Designing a nanobody against elongation factor P

Target, elongation factor P from Mycoplasmoides: MANFIPAKDLRSGHTIVWKNDLYQVLDHSFNKTAMRGGIVKCKIKNLKTGAIITQEFTGERLEQAVIDRVKANYSYESDNGYIFYNATTFDEIIIAKDLMNWEKNFLSDNLEVTISLYENRILGINLPETVSVLVVEAEDAVKGDTATALTKKAWLESGLEVIVPQFIKSGEVINVSTVDGKYKSR

Starting nanobody, numbered sequentially along its chain: QVQLVESGGGLVQAGGSLRLSCAASGFIRRIRVLWWYRQAPGKEREWVAAIASRNGRTWYADSVKGRFTISRDNAKNTVYLQMNSLKPEDTAVYYCNVVGDDPGRRLVNYWGQGTQVTVSA

In silico complex, binder last:
Amino acid sequence: MANFIPAKDLRSGHTIVWKNDLYQVLDHSFNKTAMRGGIVKCKIKNLKTGAIITQEFTGERLEQAVIDRVKANYSYESDNGYIFYNATTFDEIIIAKDLMNWEKNFLSDNLEVTISLYENRILGINLPETVSVLVVEAEDAVKGDTATALTKKAWLESGLEVIVPQFIKSGEVINVSTVDGKYKSR
Amino acid sequence: QVQLVESGGGLVQAGGSLRLSCAASGFIRRIRVLWWYRQAPGKEREWVAAIASRNGRTWYADSVKGRFTISRDNAKNTVYLQMNSLKPEDTAVYYCNVVGDDPGRRLVNYWGQGTQVTVSA
């Protein structure tokens, strides 16, 4: 059955069903007026459209969406999207390619991720903060840059360009941030 | 174990074409990336081209861009380097180099023994 939450209890990260759409609460503020019983001002994002609005709620109870978060392991890319398997049930989860524009750069066999679901609809994917990735090509430090350069360009097997220290070579495994794609260590 | 076998080298006149092949014998769970390198006498080995199996993405050294094409035949587990508009500067021993997964999920690096390409003026 539906869960309801008083608007005054909304916090960043809550998801609500409002006006027949899913909205994620990004931020909230409480504007107290003793005569009115308080006004909650929320910055909310429509998860269908991406639109961000500021909405006031006065004494309302809102339907809270229950978000399932499941661990899943990456398997392969198909014509229909990126294939994952639920780590517990082994059910197949397909994530559309247009939802994976950034995340595709960090996928490897059996990478464990967390997938957020609402009533079997995929809302998002969380990658580990740091992943190990294979360098396909790195610039020649002697030929491609000035003598004083401390870093150089490299490319991962996904095609992602990463700025790396001069000592990184093709065929090496490095650790990169999945948040910003930056080199962390080897 | 796994052996890489390059073939297709030989003598060709400037402006001609050659097609190199790199075939793997033995078991590799999954080839991830294949590189072509070359080494001219008295010079350091330099990379030429690469192909990633995951997405088919290719990379080329500036010196060969537009003249060389790397491709893969997944059915034959073979990678090709098509070399067009060959120049004397392309004269070298060409090596394939593969990184792949073995059954233990360890990355394993394999090198071929090379094939000679000689381009005459």

All structures and binding effects described here are computed predictions, not measurements.

1. What happens when the binder takes R54W and L107S? R54, in CDR2, hydrogen-bonds to the backbone of target K104 and L107, while the binder's own L107, in CDR3, grazes target L134 and V173. Prediction: the mutant scores below the starting design, which remains the current lead. No reliable bound pose emerges. Losing arginine's hydrogen bonds or leucine's nonpolar surface could each be responsible.

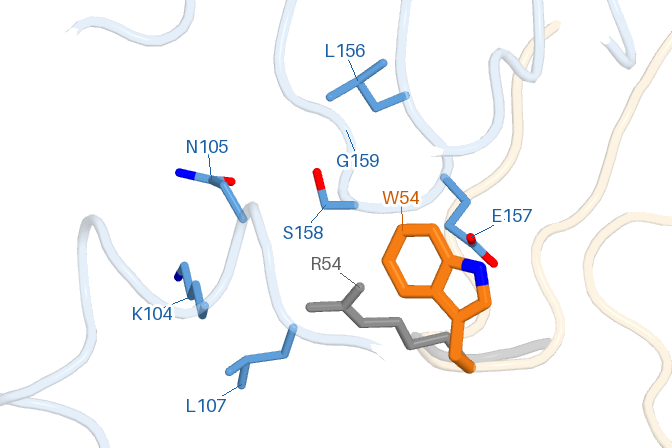
R54W is overlaid on the earlier pose near target K104, L107 and E157, with the old side chain gray, the new one orange and target residues blue. Each close-up shows one of several predicted models, with close polar atoms joined by dashes; the description keeps to bonds found in a majority of the models.

2. How do R32L and N55M fare? R32, in CDR1, lies against target L134 and forms a salt bridge with target E157, whose backbone hydrogen-bonds to N55 of CDR2. Prediction: modelled binding is reduced. The mutant cannot be placed with confidence. Leucine and methionine offer neither charge nor a side-chain hydrogen-bond donor, so the likely cost is the loss of polar partners for target E157.

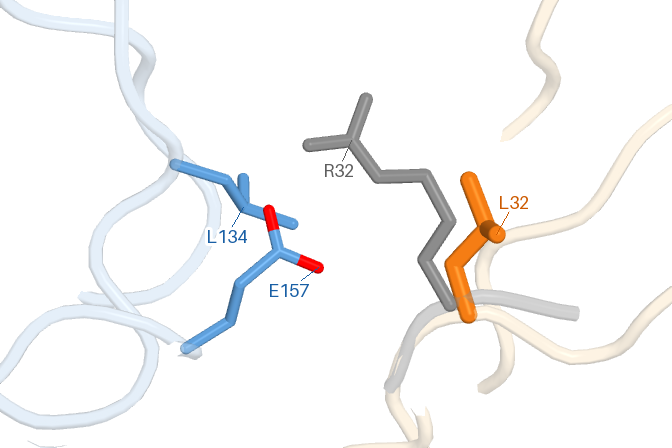
R32L is laid onto the earlier pose beside target L134 and E157.

3. What follows from R57L with L107Y? R57, in CDR2, rests on target G159, and binder L107 only skims target L134 and V173. Prediction: the mutant comes out ahead and becomes the current lead. Y107 packs against target L134 and V173 and hydrogen-bonds to the backbone of target S132, while L57 just brushes target S158 and G159. The ring plausibly covers the nonpolar patch as its hydroxyl reaches the backbone, though R57L may share the credit.

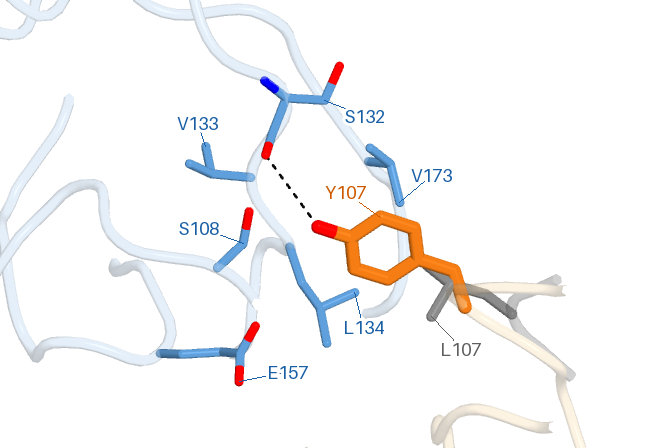
L107Y is shown with target S132, L134 and V173.

4. What is the effect of V33K and Y107R? V33, in CDR1, sits on target L134 and V136, and Y107 contacts target L134, V173 and the S132 backbone. Prediction: the mutant scores far below the current lead. Its pose is uncertain, but both edits bring positive charge to a nonpolar surface, where shedding water would probably cost energy with little in return.

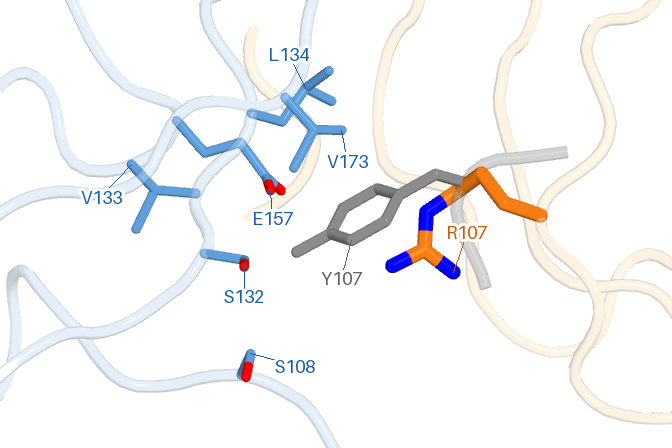
Y107R is superimposed on the earlier pose near target S132, L134 and V173.

5. What if Y107R comes with L57M instead? Binder L57 lightly touches target S158 and G159, while Y107 spans target S132, L134 and V173. Prediction: computed binding is greatly reduced, and the current lead stays. Again there is no dependable pose. Two large drops sharing Y107R cast suspicion on arginine at this nonpolar patch, although neither mutant tests it alone.

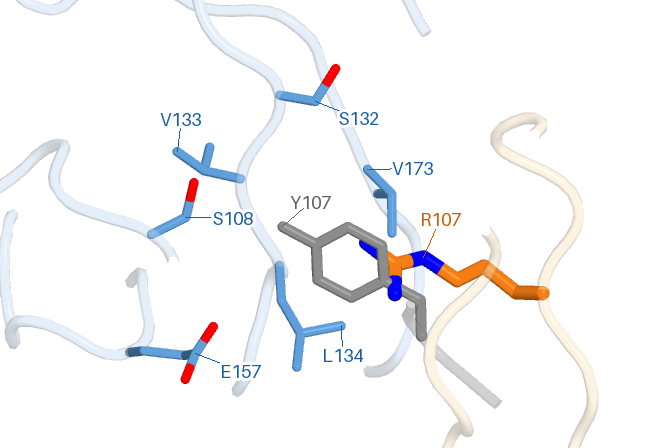
Y107R from this mutant is laid onto the earlier pose by target S132, L134 and V173.

6. Where do R30K and Y107V leave the design? R30, in CDR1, grazes target D109, and Y107 covers target L134 and V173 while bonding to the S132 backbone. Prediction: the mutant falls behind the current lead. K30 keeps the faint contact, but V107 retains only the packing on target V173. Binder N55 loses its hydrogen bonds to the backbone of target E157 and S158, and binder W59 shifts from target W155 to E157. Valine may be too short to span the patch.

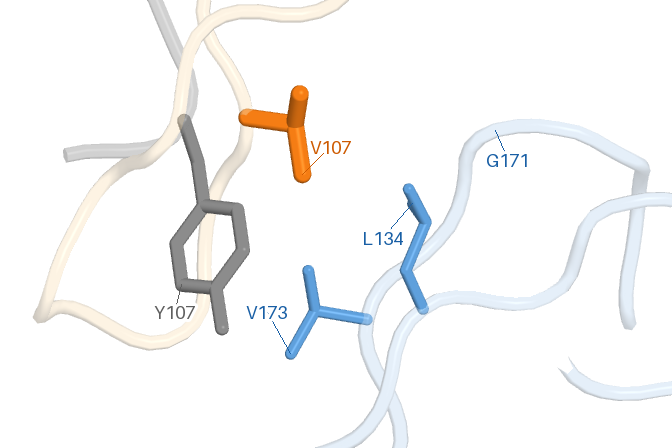
Y107V appears with target L134, G171 and V173, with the old binder laid onto the new pose.

7. How does L57M combine with Y107Q? Binder L57 skims target S158 and G159, and Y107 joins packing on target L134 and V173 with a hydrogen bond to target S132. Prediction: the pair is expected to be very harmful and is dropped. The model settles on no trustworthy arrangement. Glutamine can form hydrogen bonds but lacks a broad nonpolar face, which suggests that packing is the more important job at position 107. A cost from L57M cannot be excluded.

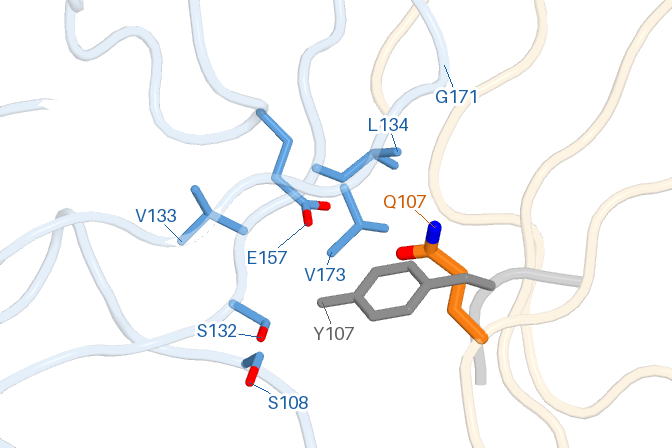
Y107Q is drawn among target S132, L134, G171 and V173.

8. What do R30K and R32Y do together? Binder R30 barely reaches target D109, while R32 leans on target L134 and pairs with the charge of target E157. Prediction: the mutant scores below the current lead. K30 now packs against target D109, but Y32 only brushes target L134 and E157. Binder W35 and W59 lose packing on target S170 and W155, respectively, and binder N55 loses its bond to the target S158 backbone. The missing salt bridge is a likely cause, since tyrosine supplies bulk without charge.

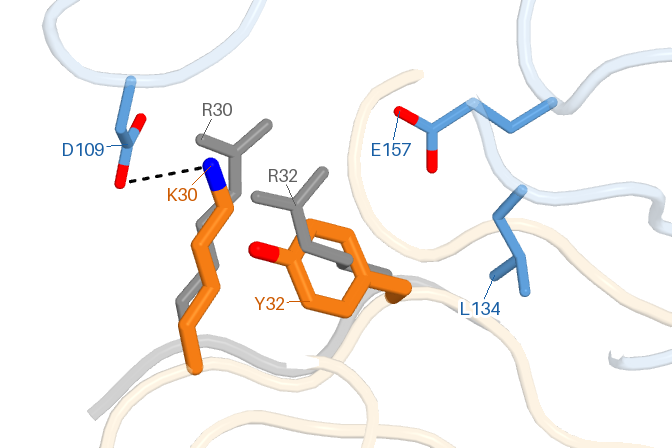
R32Y and R30K are shown with target D109, L134 and E157.

9. What about R32N with Y107H? Binder R32 touches target L134 and makes the salt bridge to target E157, and Y107 engages target S132, L134 and V173. Prediction: this mutant comes out far behind. It has no reliable pose to inspect. Asparagine is short and neutral, and histidine is smaller and more polar than tyrosine, so charge pairing and nonpolar packing may both suffer.

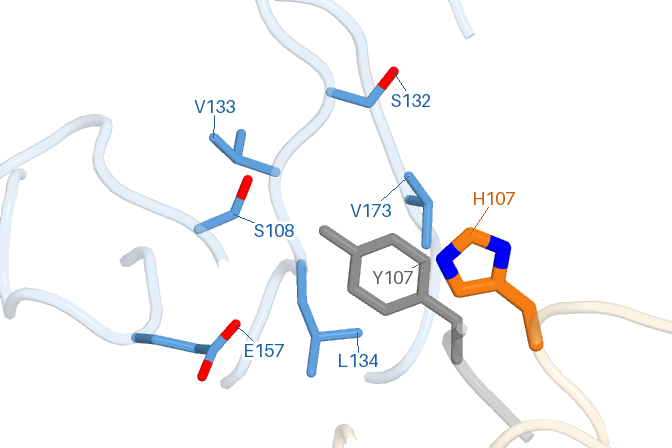
Y107H is overlaid on the earlier pose near target S132, L134 and V173.

10. How does the design respond to V99A and Y107L? V99, in CDR3, rests against target L134, and Y107 contacts target L134, V173 and the S132 backbone. Prediction: modelled binding is improved, and the mutant becomes the current lead, keeping R57L. A99 barely meets target L134, while the restored L107 packs against it. Binder R105 gains a salt bridge to target D109 and binder V33 reaches target E157, although binder N55 lets go of the target S158 backbone. The smaller residue at 99 may let CDR3 settle differently, but the two edits are not tested separately.

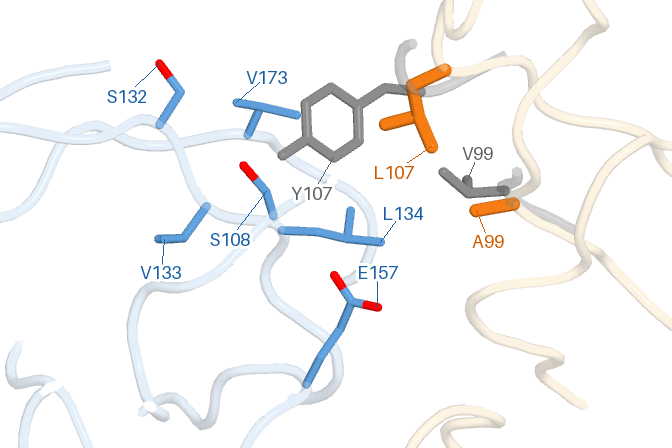
Y107L and V99A are drawn with target S132, L134 and V173.

11. What comes of R29D and G100A? R29, in CDR1, forms a salt bridge with target D109, while G100, in CDR3, has no lasting target contact. Prediction: the mutant scores far below the current lead. Neither new residue holds on to the target. Binder R105 also loses its salt bridge to target D109, and binder R32 and V33 lose packing on target E157. Reversing the charge probably turns attraction to D109 into repulsion, and replacing glycine may also restrict the loop.

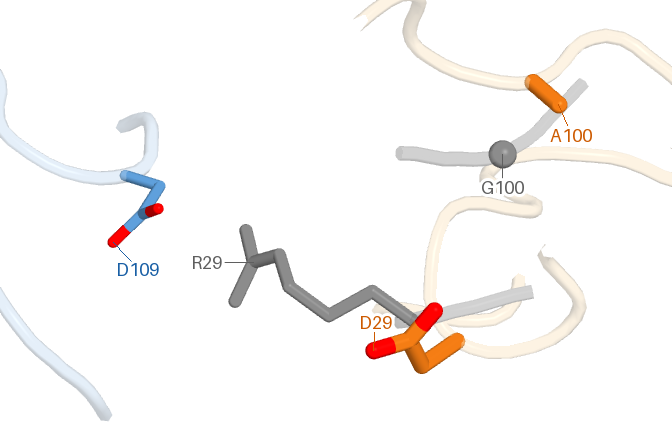
R29D and G100A are shown with target D109.

12. What changes with A52V and G104V? A52, in CDR2, just touches target E157, and G104, in CDR3, makes no consistent contact. Prediction: computed binding is essentially unchanged, so the current lead stays. V52 packs against target V136 and E157, V104 finds no steady partner, and binder R54 loses its hydrogen bond to the target K104 backbone. The added packing may be offset by that loss or by a cost of valine at 104.

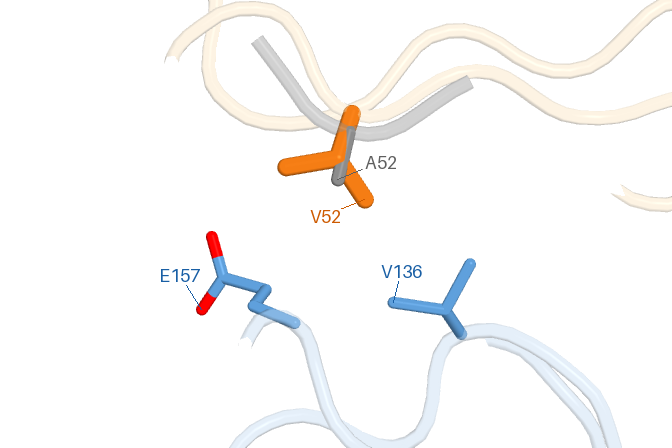
A52V appears beside target V136 and E157.

13. How do V33L and N55P compare with the current lead? Binder V33 nestles against target L134, V136 and E157, and N55 hydrogen-bonds to the E157 backbone. Prediction: the edits are expected to be strongly harmful. No convincing pose is found. Leucine may crowd a space that valine already fills, while proline cannot donate a hydrogen bond and could distort CDR2.

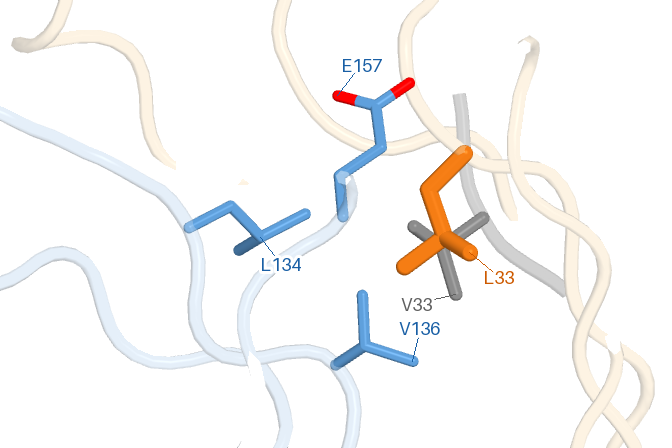
V33L is shown with target L134, V136 and E157.

14. What results from R29K with R32P? Binder R29 pairs with target D109, and R32 both packs against target E157 and forms a salt bridge with it. Prediction: modelled binding is sharply reduced. The binder's placement is unresolved. Lysine preserves the positive charge, whereas proline removes it and constrains the backbone, so R32P seems the likelier cause, though R29K is not shown to be harmless.

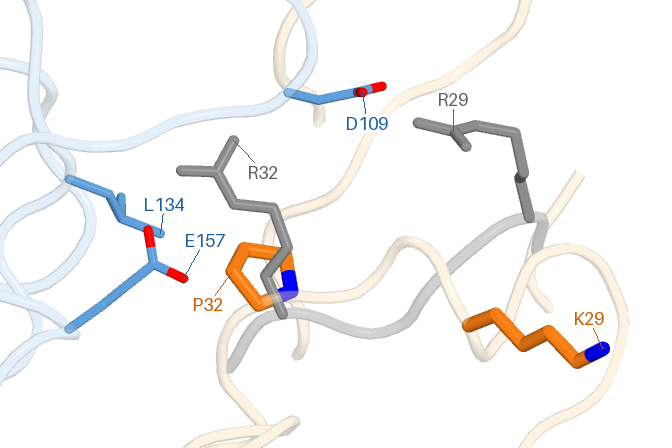
R32P and R29K are laid onto the earlier pose near target D109, L134 and E157.

15. What if CDR2 takes A52N and N55L? A52 grazes target E157, and N55 hydrogen-bonds to that residue's backbone. Prediction: the mutant lands far behind the current lead. N52 now bonds to the target E157 backbone, L55 rests on target S158, and binder R54 loses its bond to target K104. A hydrogen bond from a new position is apparently no substitute for the original arrangement, but the contacts do not fully explain so large a drop.

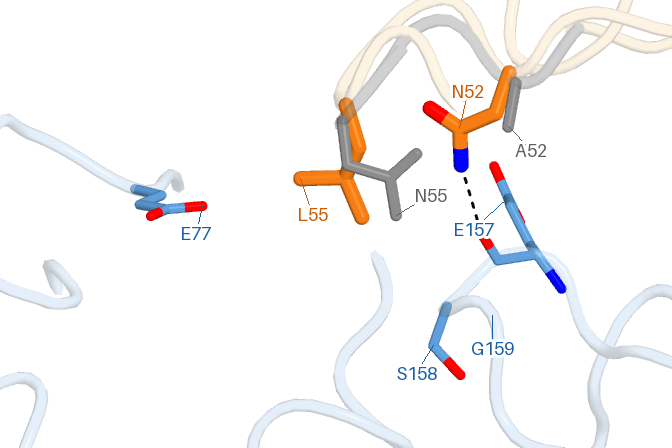
N55L and A52N are drawn with target E157, S158 and G159.

16. How does A52V fare alongside N109S? Binder A52 lightly touches target E157, and binder N109, in CDR3, has no persistent target contact. Prediction: the mutant scores above the current lead and replaces it. As in mutant 12, V52 packs against target V136 and E157 while binder R54 loses its bond to target K104. S109 makes no steady contact. Valine plausibly fills a small gap, but the contacts do not explain why the two mutants differ: N109S may help indirectly, or G104V may mask a gain.

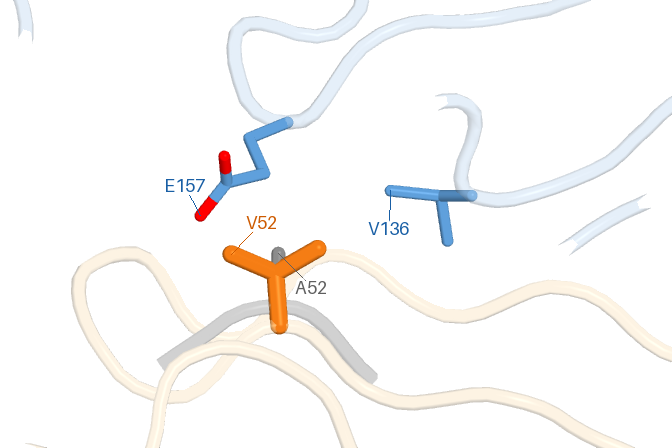
A52V in this mutant is shown against target V136 and E157.

17. What do R32H and R105T bring? Binder R32 packs and pairs with target E157. R105, in CDR3, forms a salt bridge with target D109 and both hydrogen-bonds to and rests on target N110. Prediction: computed binding is greatly reduced, and the current lead stands. H32 keeps the packing but not the salt bridge, and T105 has no stable contact. Binder R30 gains a salt bridge to target D109, which apparently cannot make up for removing the two long, charged side chains.

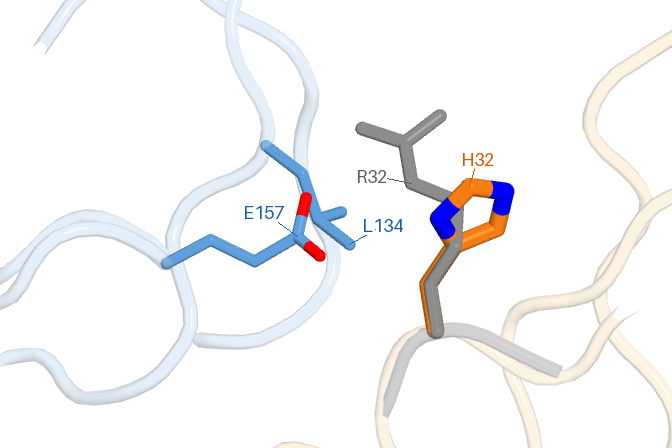
R32H appears with target L134 and E157.

The best design overall is mutant 16, which carries A52V, R57L, V99A and N109S. It scores far above the starting nanobody in the prediction, and its interface is modelled with moderate confidence.

Final sequence: QVQLVESGGGLVQAGGSLRLSCAASGFIRRIRVLWWYRQAPGKEREWVAAIVSRNGLTWYADSVKGRFTISRDNAKNTVYLQMNSLKPEDTAVYYCNVAGDDPGRRLVSYWGQGTQVTVSA

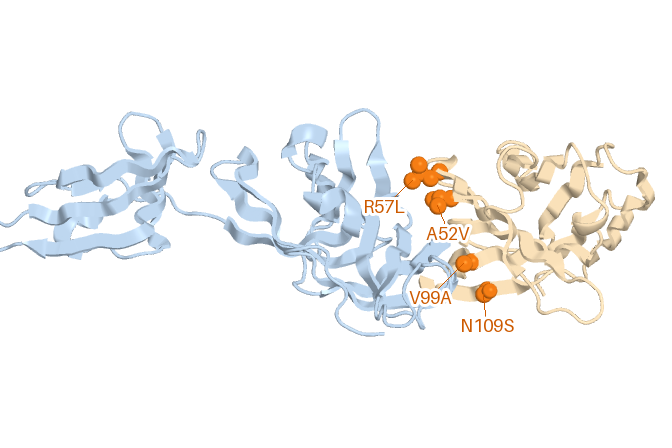
The final complex shows the target in pale blue and the binder in pale orange, with side chains that differ from the start as orange spheres.

The predictions favor a binder that covers the target's nonpolar strand surface around L134 and V136 with well-fitted hydrophobic side chains: V33, V52 and L107. Tyrosine also serves at 107. Binder W35 lies across target L134, V136, S170 and G171 and hydrogen-bonds to the V136 backbone, binder W47 meets target E137, and binder W59 covers target V136, E137 and W155. These tryptophans are never edited, so their importance is inferred from contacts alone.

Around that surface, the predictions favor long, positive side chains facing the target's acids, with binder R29 and R105 at target D109 and binder R32 at target E157. They also favor keeping binder N55 as a hydrogen-bond partner for the E157 backbone.

Because the edits come in pairs, the warnings are inferences too. The predictions disfavor an acid at binder position 29, loss of arginine at 32 or 105, lysine or leucine at 33, nonpolar replacements at 55, and short, strongly polar or charged side chains at 107.